# Tuning a nanobody against a Desulfovibrio redox-active protein

The starting design is a nanobody that rests its three binding loops (CDR1, CDR2 and CDR3) and part of its framework against a redox-active protein from Desulfovibrio. Every structure and every change in binding described here is predicted, not measured.

Target sequence: MDAHQETDRRIAEMVRACYWDRDINCARTTLYCMSRLFDLPLDPQLDRAAIGLNGAGRMGCQCGLLEGALLFLGIHASFLGKTEKEVCAVCGRYTAAFQKHFGGIDCRVLRPGGFQKSDPPHLCEGLTVEAVRLLHDFVAALR

Starting nanobody: QVQLQESGGGLVQAGGSLRLSCAASGNISGIIMMGWYRQAPGKEREFVAAIDNDGNTHYADSVKGRFTISRDNAKNTVYLQMNSLKPEDTAVYYCASFGVSYWGQGTQVTVSS

Structure prediction before any mutation:
Amino acid sequence: MDAHQETDRRIAEMVRACYWDRDINCARTTLYCMSRLFDLPLDPQLDRAAIGLNGAGRMGCQCGLLEGALLFLGIHASFLGKTEKEVCAVCGRYTAAFQKHFGGIDCRVLRPGGFQKSDPPHLCEGLTVEAVRLLHDFVAALR
Amino acid sequence: QVQLQESGGGLVQAGGSLRLSCAASGNISGIIMMGWYRQAPGKEREFVAAIDNDGNTHYADSVKGRFTISRDNAKNTVYLQMNSLKPEDTAVYYCASFGVSYWGQGTQVTVSS
């Protein structure tokens, strides 16, 4: 099994556990996965801060996969010594990559009607795996 | 853009079966899952079933055990096999996509008692 396949397997396992064992949202899942992948422990207060970042409290707005990524990038890039201006530029580049990859940044673009009352939990599992992989590759290439 | 084309709706007696199809065409590279919603007159549109690119399925509780979603990757088509149909399954059934969100135009399913 090569390194790419192992990373894919690990991401899929973590996302599944976050959704089906822990029942946490997409932003918190993103933070957890990236914390594990880059061995960067994150403050529990950050996890709590991400609770509402699921399309703006499920209003179908900005996707929690992007919001969680921006939180991680802010911490990680700052840890690498980047200035606030540089961190914002990194976040902008990631947002552009996300939009190019998925075609949008809002839940209402990424899923039918954003969030519908009848939707079962965790319909975004597959999207989450792809988004965490995108973020992983972006961070791995970051200097 | 993506086009979703439904087919297979119709009139059926209670206890009967129907099979719906939804073919996706156009720029489909961003689609990660496809499925079905339905809307009965005077009711909100509700989730029915979905299947992702890896074959994982999701079902509304009201259809579990009676409906089966499947896919043909070569044809970019999903199917909804509806068995043991009930009058309360009467609705317009809409195909929908995830990853990039599009809706089909809908196909009528009518279940008579």
């Amino acid at each position: 099994m090569d390194a790419h396949q192992e990373t894919d397997r690990r991401i899929a396992e973590m996302v599944r556990a976050c959704y089906w064992d822990r029942d946490i949202n997409c932003a918190r899942t993103t933070l957890y996965c990236m914390s594990r992948l880059f061995d960067l422990p994150l403050d529990p207060q950050l996890d709590r801060a991400a609770i509402g970042l699921n399309g703006a409290g499920r209003m179908g707005c900005q996707c929690g996969l992007l919001e969680g990524a921006l939180l991680f990038l802010g911490i990680h890039a700052s840890f690498l010594g980047k200035t606030e201006k540089e961190v914002c530029a990194v976040c902008g580049r990631y947002t552009a990559a996300f939009q190019k990859h998925f075609g949008g940044i809002d839940c209402r673009v990424l899923r039918p009607g954003g969030f519908q009352k009848s939707d079962p939990p965790h319909l975004c599992e597959g999207l989450t795996v792809e988004a965490v992989r995108l973020l992983h590759d972006f961070v791995a290439a970051l200097r | 853009q993506v086009q979703l084309q439904e087919s297979g709706g119709g009139l059926v007696q209670a206890g009967g079966s129907l099979r719906l199809s939804c073919a996706a065409s156009g720029n489909i590279s961003g689609i990660i899952m496809m499925g079905w919603y339905r809307q009965a007159p005077g009711k909100e549109r509700e989730f029915v079933a979905a299947i992702d690119n890896d074959g994982n399925t999701h079902y509304a509780d009201s259809v579990k055990g009676r409906f089966t979603i499947s896919r043909d990757n070569a044809k970019n088509t999903v199917y909804l096999q509806m068995n043991s149909l009930k009058p309360e399954d009467t609705a317009v059934y809409y195909c929908a996509s995830f990853g990039v969100s599009y809706w089909g135009q809908g196909t009528q399913v009518t279940v008579s008692s």

Residues are numbered sequentially along each chain, not by an antibody scheme. In CDR1, Ile32 lies against the target's Leu127 and Glu130. Met33, His58 in CDR2 and Phe98 in CDR3 gather around the target's Leu123. Also in CDR3, Gly99 and Ser101 form backbone hydrogen bonds with the target's Leu110 and Val109, respectively.

The framework meets a target loop, with Tyr37 hydrogen-bonding to its Asp119, Phe47 to its Ser118, and Trp103 resting on its Pro112. Each trial mutates the binder and is compared with the current lead, the best design so far.

## Trial 1: Ile32→Pro and Gly99→Arg

From what the model says, Ile32→Pro with Gly99→Arg likely diminishes binding. The variant has no reliable pose, so only the old contacts can guide us. Proline may distort CDR1 where it meets the target's Leu127 and Glu130, while arginine adds a long side chain where glycine bonds to the target's Leu110 backbone. The starting design remains the current lead.

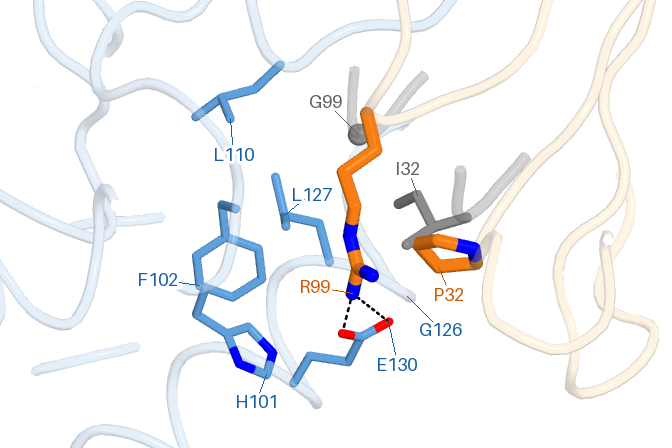
Ile32→Pro and Gly99→Arg near the target's Leu110, Leu127 and Glu130, with old side chains gray, new ones orange and target residues blue. In every panel, a dashed line is a polar contact in that particular model; only those that persist from model to model count as bonds in the text.

## Trial 2: Ile32→Val and Phe98→Met

Ile32→Val with Phe98→Met is predicted to bind more tightly than the current lead. Val32 keeps the target's Leu127 and Glu130 and adds Phe102 and Gly126. Met98 keeps the target's Arg111, Pro112 and Leu123 and adds Cys124 and Leu127. The binder's Asp52 now meets the target's Gly126, while its Tyr37 and Ser101 lose some packing.

A shorter branched residue and a flexible one may settle more closely on this largely nonpolar patch, though their contributions cannot be separated. Both are carried forward.

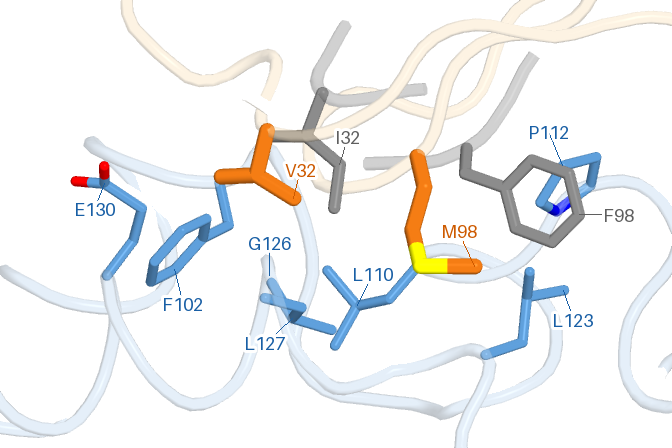
Ile32→Val and Phe98→Met with the target's Phe102, Pro112, Leu123 and Leu127.

## Trial 3: Ser97→Leu and Gly99→Lys

Ser97→Leu with Gly99→Lys brings a large predicted loss of affinity. In the current lead, Ser97 only grazes the target's Pro112, and Gly99 bonds to its Leu110. The variant cannot be placed with confidence, perhaps because two larger side chains disturb the close approach of CDR3. Neither is kept.

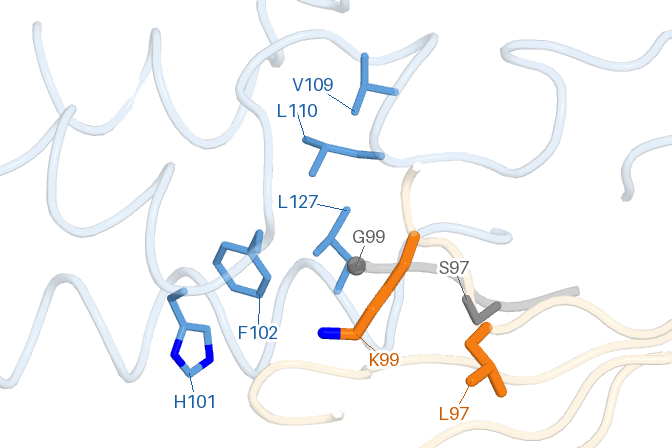
Ser97→Leu and Gly99→Lys, laid onto the earlier design's pose, near the target's Phe102, Val109 and Leu110.

## Trial 4: His58→Gln and Ser97→Tyr

With His58→Gln and Ser97→Tyr, the binder is predicted to hold the target far less firmly. His58 lies against the target's Pro120 and Leu123, nonpolar partners that may suit a flat ring better than a flexible amide. Tyrosine also adds bulk at a position close to the target's Pro112. No dependable pose emerges, and both mutations are dropped.

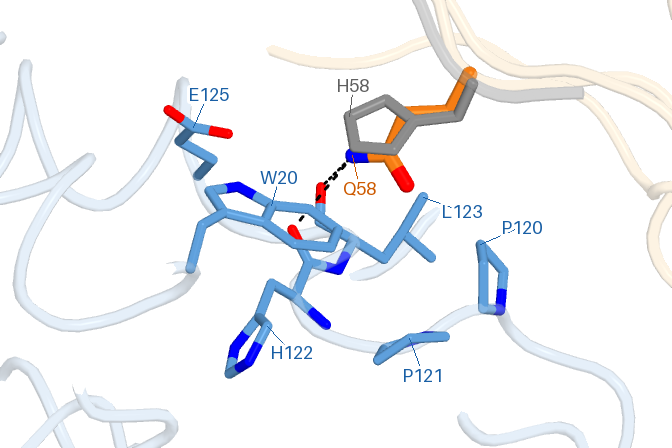
His58→Gln beside the target's Pro120, His122 and Leu123.

## Trial 5: Ser97→Tyr and Ser101→Gly

With Ser97→Tyr and Ser101→Gly in place, computed binding falls sharply. Ser101 hydrogen-bonds to the backbone of the target's Val109 and Arg111. Glycine removes its hydroxyl and may loosen the loop, but tyrosine at 97 is present again and could be responsible. The variant's position is uncertain, and the current lead stands.

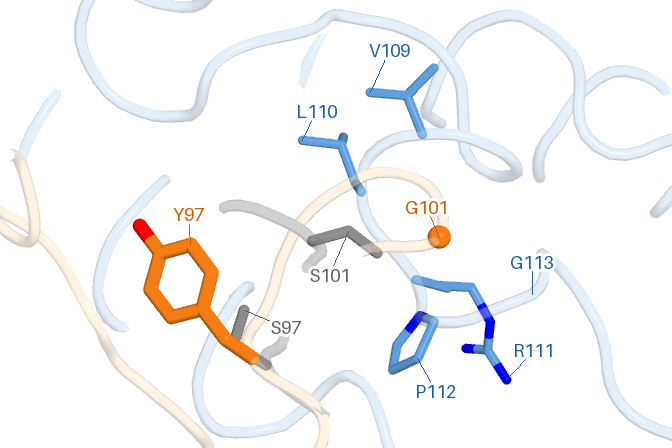
Ser97→Tyr and Ser101→Gly, laid onto the earlier design's pose, by the target's Val109, Arg111 and Pro112.

## Trial 6: Ala50→Val and Ala96→Phe

What Ala50→Val and Ala96→Phe are expected to do to binding is weaken it greatly. Ala50 in CDR2 just reaches the target's Leu123, and Ala96 in CDR3 sits against its Pro112. Larger nonpolar groups can improve packing, but only where there is room. The lack of a credible pose suggests that one or both sites have little, and the alanines stay.

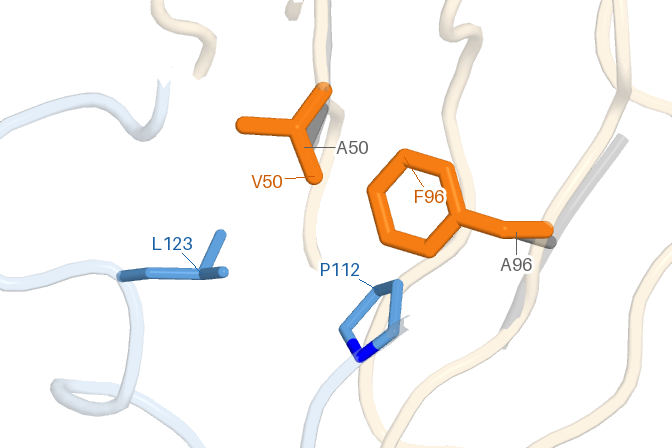
Ala50→Val and Ala96→Phe with the target's Leu123 and Pro112.

## Trial 7: Gly30→Asn and Asn53→Asp

By the model's account, Gly30→Asn with Asn53→Asp likely cuts binding severely. Gly30 in CDR1 skims the target's His101 and Phe102, and Asn53 in CDR2 lightly touches its Glu130. Aspartate could be repelled by that glutamate, and replacing glycine may restrict CDR1. No trustworthy pose is available to check either idea, and the pair is discarded.

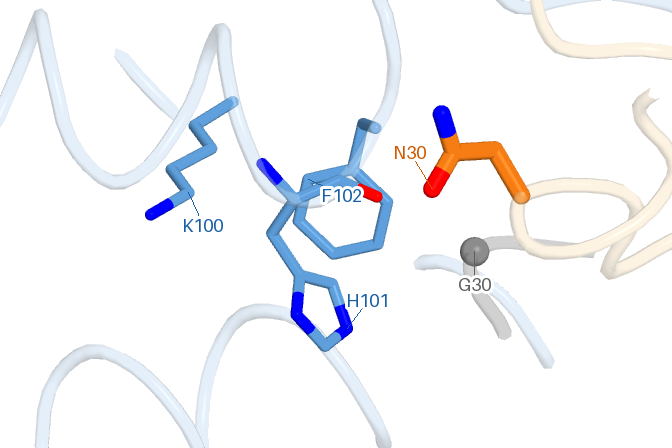
Gly30→Asn near the target's Lys100, His101 and Phe102.

## Trial 8: Val32→Ala and Gly99→Gln

Val32→Ala with Gly99→Gln is expected to sit much more loosely on the target than the current lead. Alanine offers less surface to the target's Phe102, Gly126, Leu127 and Glu130, all of which valine reaches. Glutamine is neutral, but still puts a side chain next to the bond with the target's Leu110. The model finds no clear placement, and neither mutation is retained.

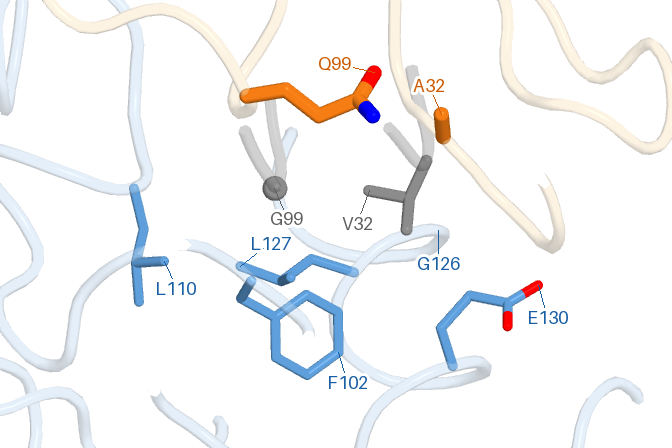
Val32→Ala and Gly99→Gln, laid onto the earlier design's pose, with the target's Phe102, Leu110 and Leu127.

## Trial 9: Ser29→His and Gly99→Met

For Ser29→His with Gly99→Met, the forecast is a major drop in affinity. Ser29 in CDR1 makes only slight contact with the target's His101, and the variant's pose is unresolved. Charged, polar and now nonpolar residues at 99 have all appeared in designs predicted to be weaker, which hints that any side chain may be unwelcome beside the target's Leu110. The current lead is unchanged.

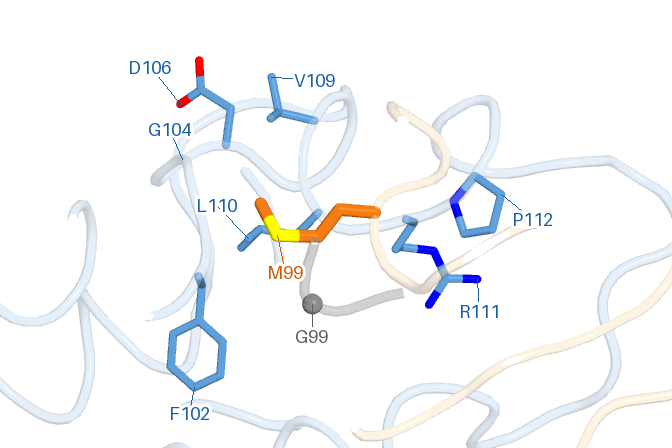
Gly99→Met, laid onto the earlier design's pose, among the target's Phe102, Val109 and Leu110.

## Trial 10: Ala96→Trp and Gly99→Phe

Carrying Ala96→Trp and Gly99→Phe, the modelled binder grips the target much more weakly. Aromatic rings replace two very small residues that approach the target's Pro112 and Leu110. Crowding is a plausible reason that no convincing complex forms. Both are set aside.

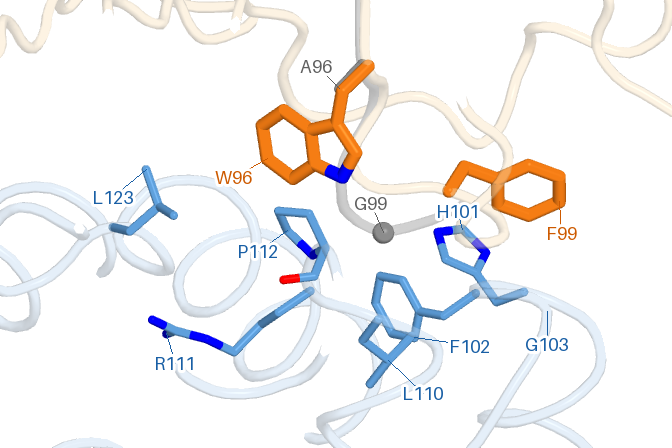
Ala96→Trp and Gly99→Phe near the target's Phe102, Leu110 and Pro112.

## Trial 11: Val100→Ser and Ser101→Tyr

Once Val100→Ser and Ser101→Tyr are in place, predicted binding drops steeply. Serine gives up the nonpolar surface that Val100 in CDR3 presents to the target's Phe102. Tyrosine retains a hydroxyl at 101, but probably holds it too far out to serve the target's Val109 and Arg111 backbone. The pose becomes unreliable, and the pair is not kept.

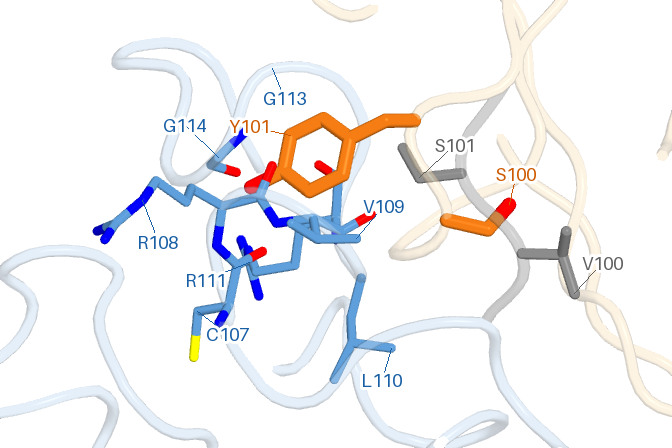
Val100→Ser and Ser101→Tyr, laid onto the earlier design's pose, beside the target's Val109, Leu110 and Arg111.

## Trial 12: Gly30→Ser and Ser97→Thr

The computed effect of Gly30→Ser with Ser97→Thr is to weaken binding substantially. These are modest changes to residues that only brush the target, at His101 and Phe102 for Gly30 and at Pro112 for Ser97. The contacts do not explain why the variant lacks a clear pose, though loop shape may be involved. The current lead stays.

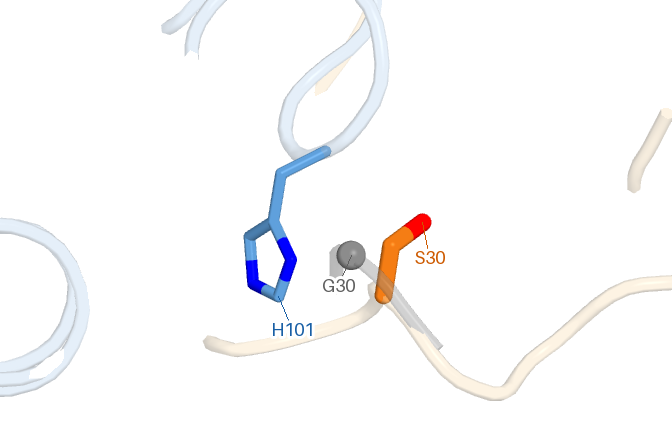
Gly30→Ser next to the target's His101.

## Trial 13: Ala50→Pro and Asp52→Val

According to the model, Ala50→Pro with Asp52→Val likely reduces binding a great deal. Asp52 rests on the target's Gly126 near the like-charged Glu125, so removing its charge could help in principle. However, proline at 50, near the target's Leu123, lacks a backbone NH and may disrupt the strand entering CDR2. With no settled pose to tell the effects apart, both are dropped.

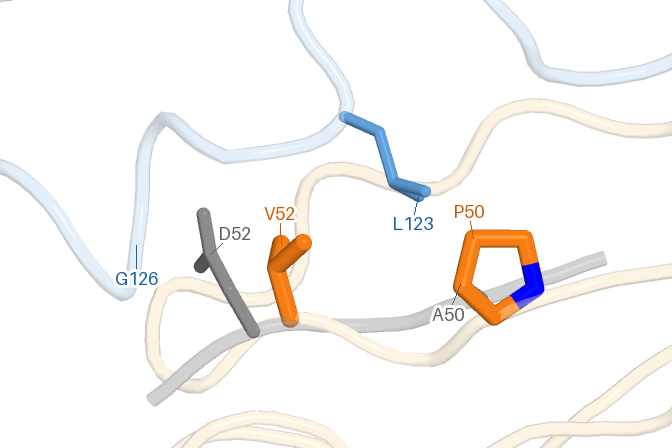
Ala50→Pro and Asp52→Val with the target's Leu123 and Gly126.

## Trial 14: Ala96→Lys and Ser97→Ala

Ala96→Lys with Ser97→Ala is predicted to bind far more loosely than the current lead. Lysine brings length and charge to the contact with the target's Pro112, while alanine removes a hydroxyl next door. The model cannot confidently dock the variant. Shrinking 97 should not cause crowding, so either the lysine is at fault or serine itself helps shape the loop. Neither mutation is retained.

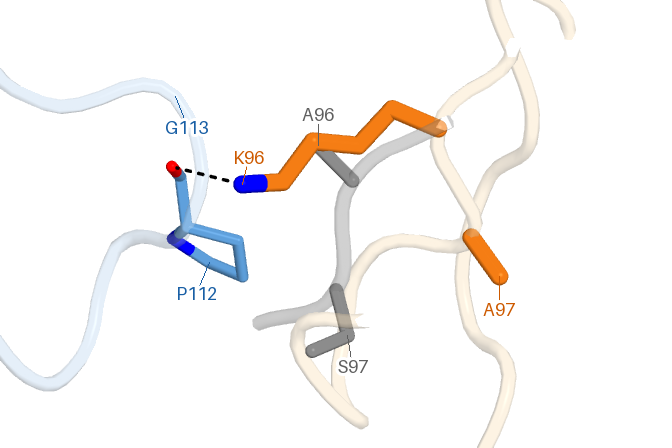
Ala96→Lys and Ser97→Ala beside the target's Pro112 and Gly113.

## Trial 15: Ser29→Gly and Ser97→Tyr

Ser29→Gly with Ser97→Tyr points to a large loss in predicted affinity, with no well-defined pose. The serines make only marginal contact with the target's His101 and Pro112, respectively. Tyrosine at 97 has now fared badly with three different partners, making it the likelier cause, although it is never tested alone. Both serines remain.

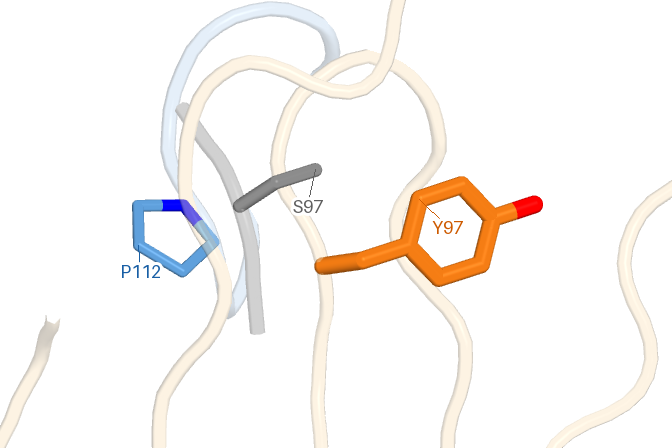
Ser97→Tyr near the target's Pro112.

## Trial 16: Gly30→Lys and Gly99→Lys

With Gly30→Lys and Gly99→Lys, the binder is expected to hold on far less well. One glycine lies close to the target's His101 and Phe102, and the other bonds to its Leu110. Glycine permits tight approaches and backbone angles that lysine disfavors, which may be why the pose is left in doubt. The current lead keeps its glycines.

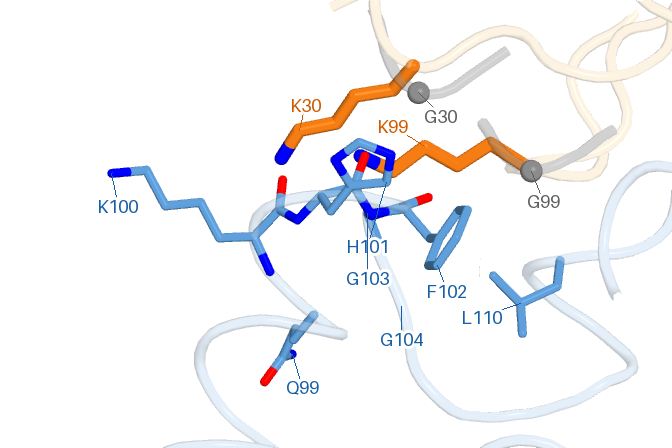
Gly30→Lys and Gly99→Lys, laid onto the earlier design's pose, near the target's His101, Phe102 and Leu110.

## Trial 17: Met33→Gln and Met98→Trp

With Met33→Gln and Met98→Trp in place, predicted binding rises sharply. Where Met33 simply leans on the target's Leu123, Gln33 hydrogen-bonds to that residue's backbone. Trp98 keeps the target's Arg111, Pro112 and Leu123 but gives up Cys124 and Leu127. The binder's Asp54 also comes near the target's Glu130, a potentially unfavorable meeting of like charges.

A directional hydrogen bond and a broad, rigid ring may outweigh those costs, but the gain belongs to the pair. This variant becomes the current lead.

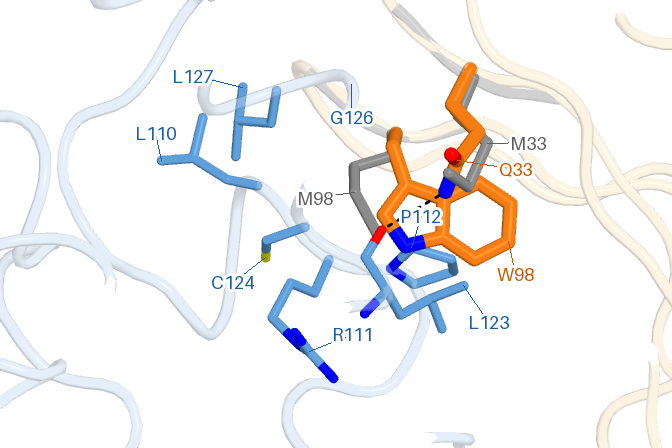
Met33→Gln and Met98→Trp with the target's Arg111, Pro112 and Leu123.

## Trial 18: His58→Asn and Trp98→Tyr

What His58→Asn and Trp98→Tyr do to modelled binding is weaken it heavily, leaving no dependable pose. Both original residues touch the target's Leu123, and Trp98 also covers its Arg111 and Pro112. Smaller size alone is an unlikely explanation at 98, since phenylalanine and methionine both support a pose. Tyrosine's hydroxyl or the loss of the His58 ring may matter more. Neither is kept.

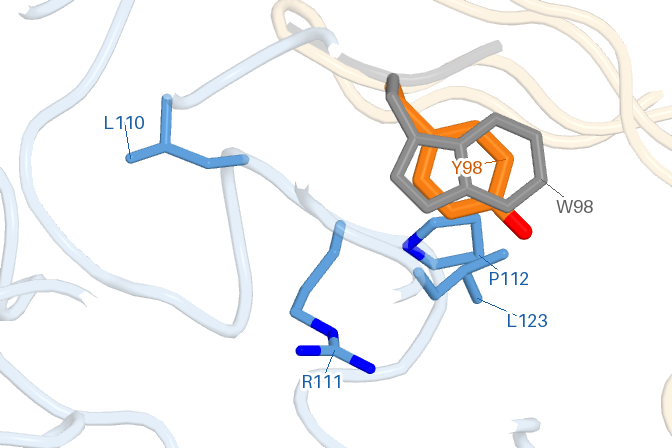
Trp98→Tyr with the target's Arg111, Pro112 and Leu123.

## The final design

The best design overall comes from trial 17 and carries Ile32→Val, Met33→Gln and Phe98→Trp relative to the start. It is predicted to bind far better than the starting design, with moderate confidence in the modelled interface.

Final nanobody: QVQLQESGGGLVQAGGSLRLSCAASGNISGIVQMGWYRQAPGKEREFVAAIDNDGNTHYADSVKGRFTISRDNAKNTVYLQMNSLKPEDTAVYYCASWGVSYWGQGTQVTVSS

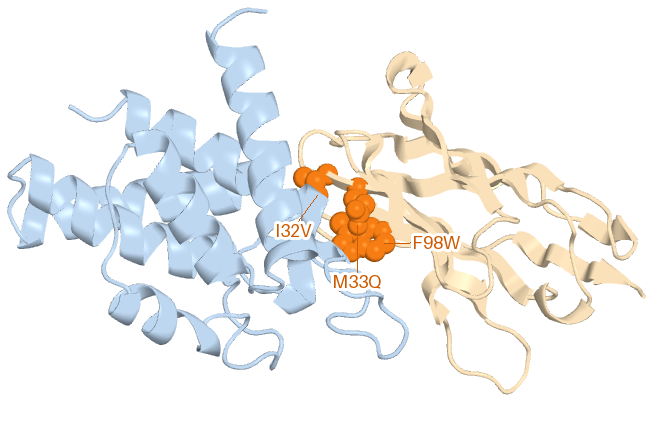
The final complex, with the target pale blue, the binder pale orange and the side chains that differ from the start as orange spheres.

## What this target wants from a binder

The predictions favor close packing around the target's Pro112 and Leu123. The best design places tryptophan at binder position 98 against both, supported by Ala96 and Trp103 on Pro112 and by Phe47 and His58 on Leu123. At 33, a glutamine amide reaches the Leu123 backbone. At 32, compact, branched valine suits the target patch formed by Phe102, Gly126, Leu127 and Glu130.

They also favor a CDR3 whose backbone can approach the target's own, with Gly99 bonding to Leu110, Val100 to Phe102 and Ser101 to Val109. Polar contacts complete the interface: the binder's Tyr37 and Arg45 hydrogen-bond to the target's Asp119 and Gln116, and its Asp54 forms a salt bridge with the target's Arg133 despite the nearby Glu130.

The changes to avoid, by these predictions, are replacing Gly99 or Gly30, enlarging Ala96 or Ala50, altering Ser97 or Ser101, and exchanging His58 for an amide. Because every mutation comes paired with another, these cautions are inferences, best supported at 97 and 99, where many replacements accompany losses. Even a residue that hardly touches this target may need to stay small.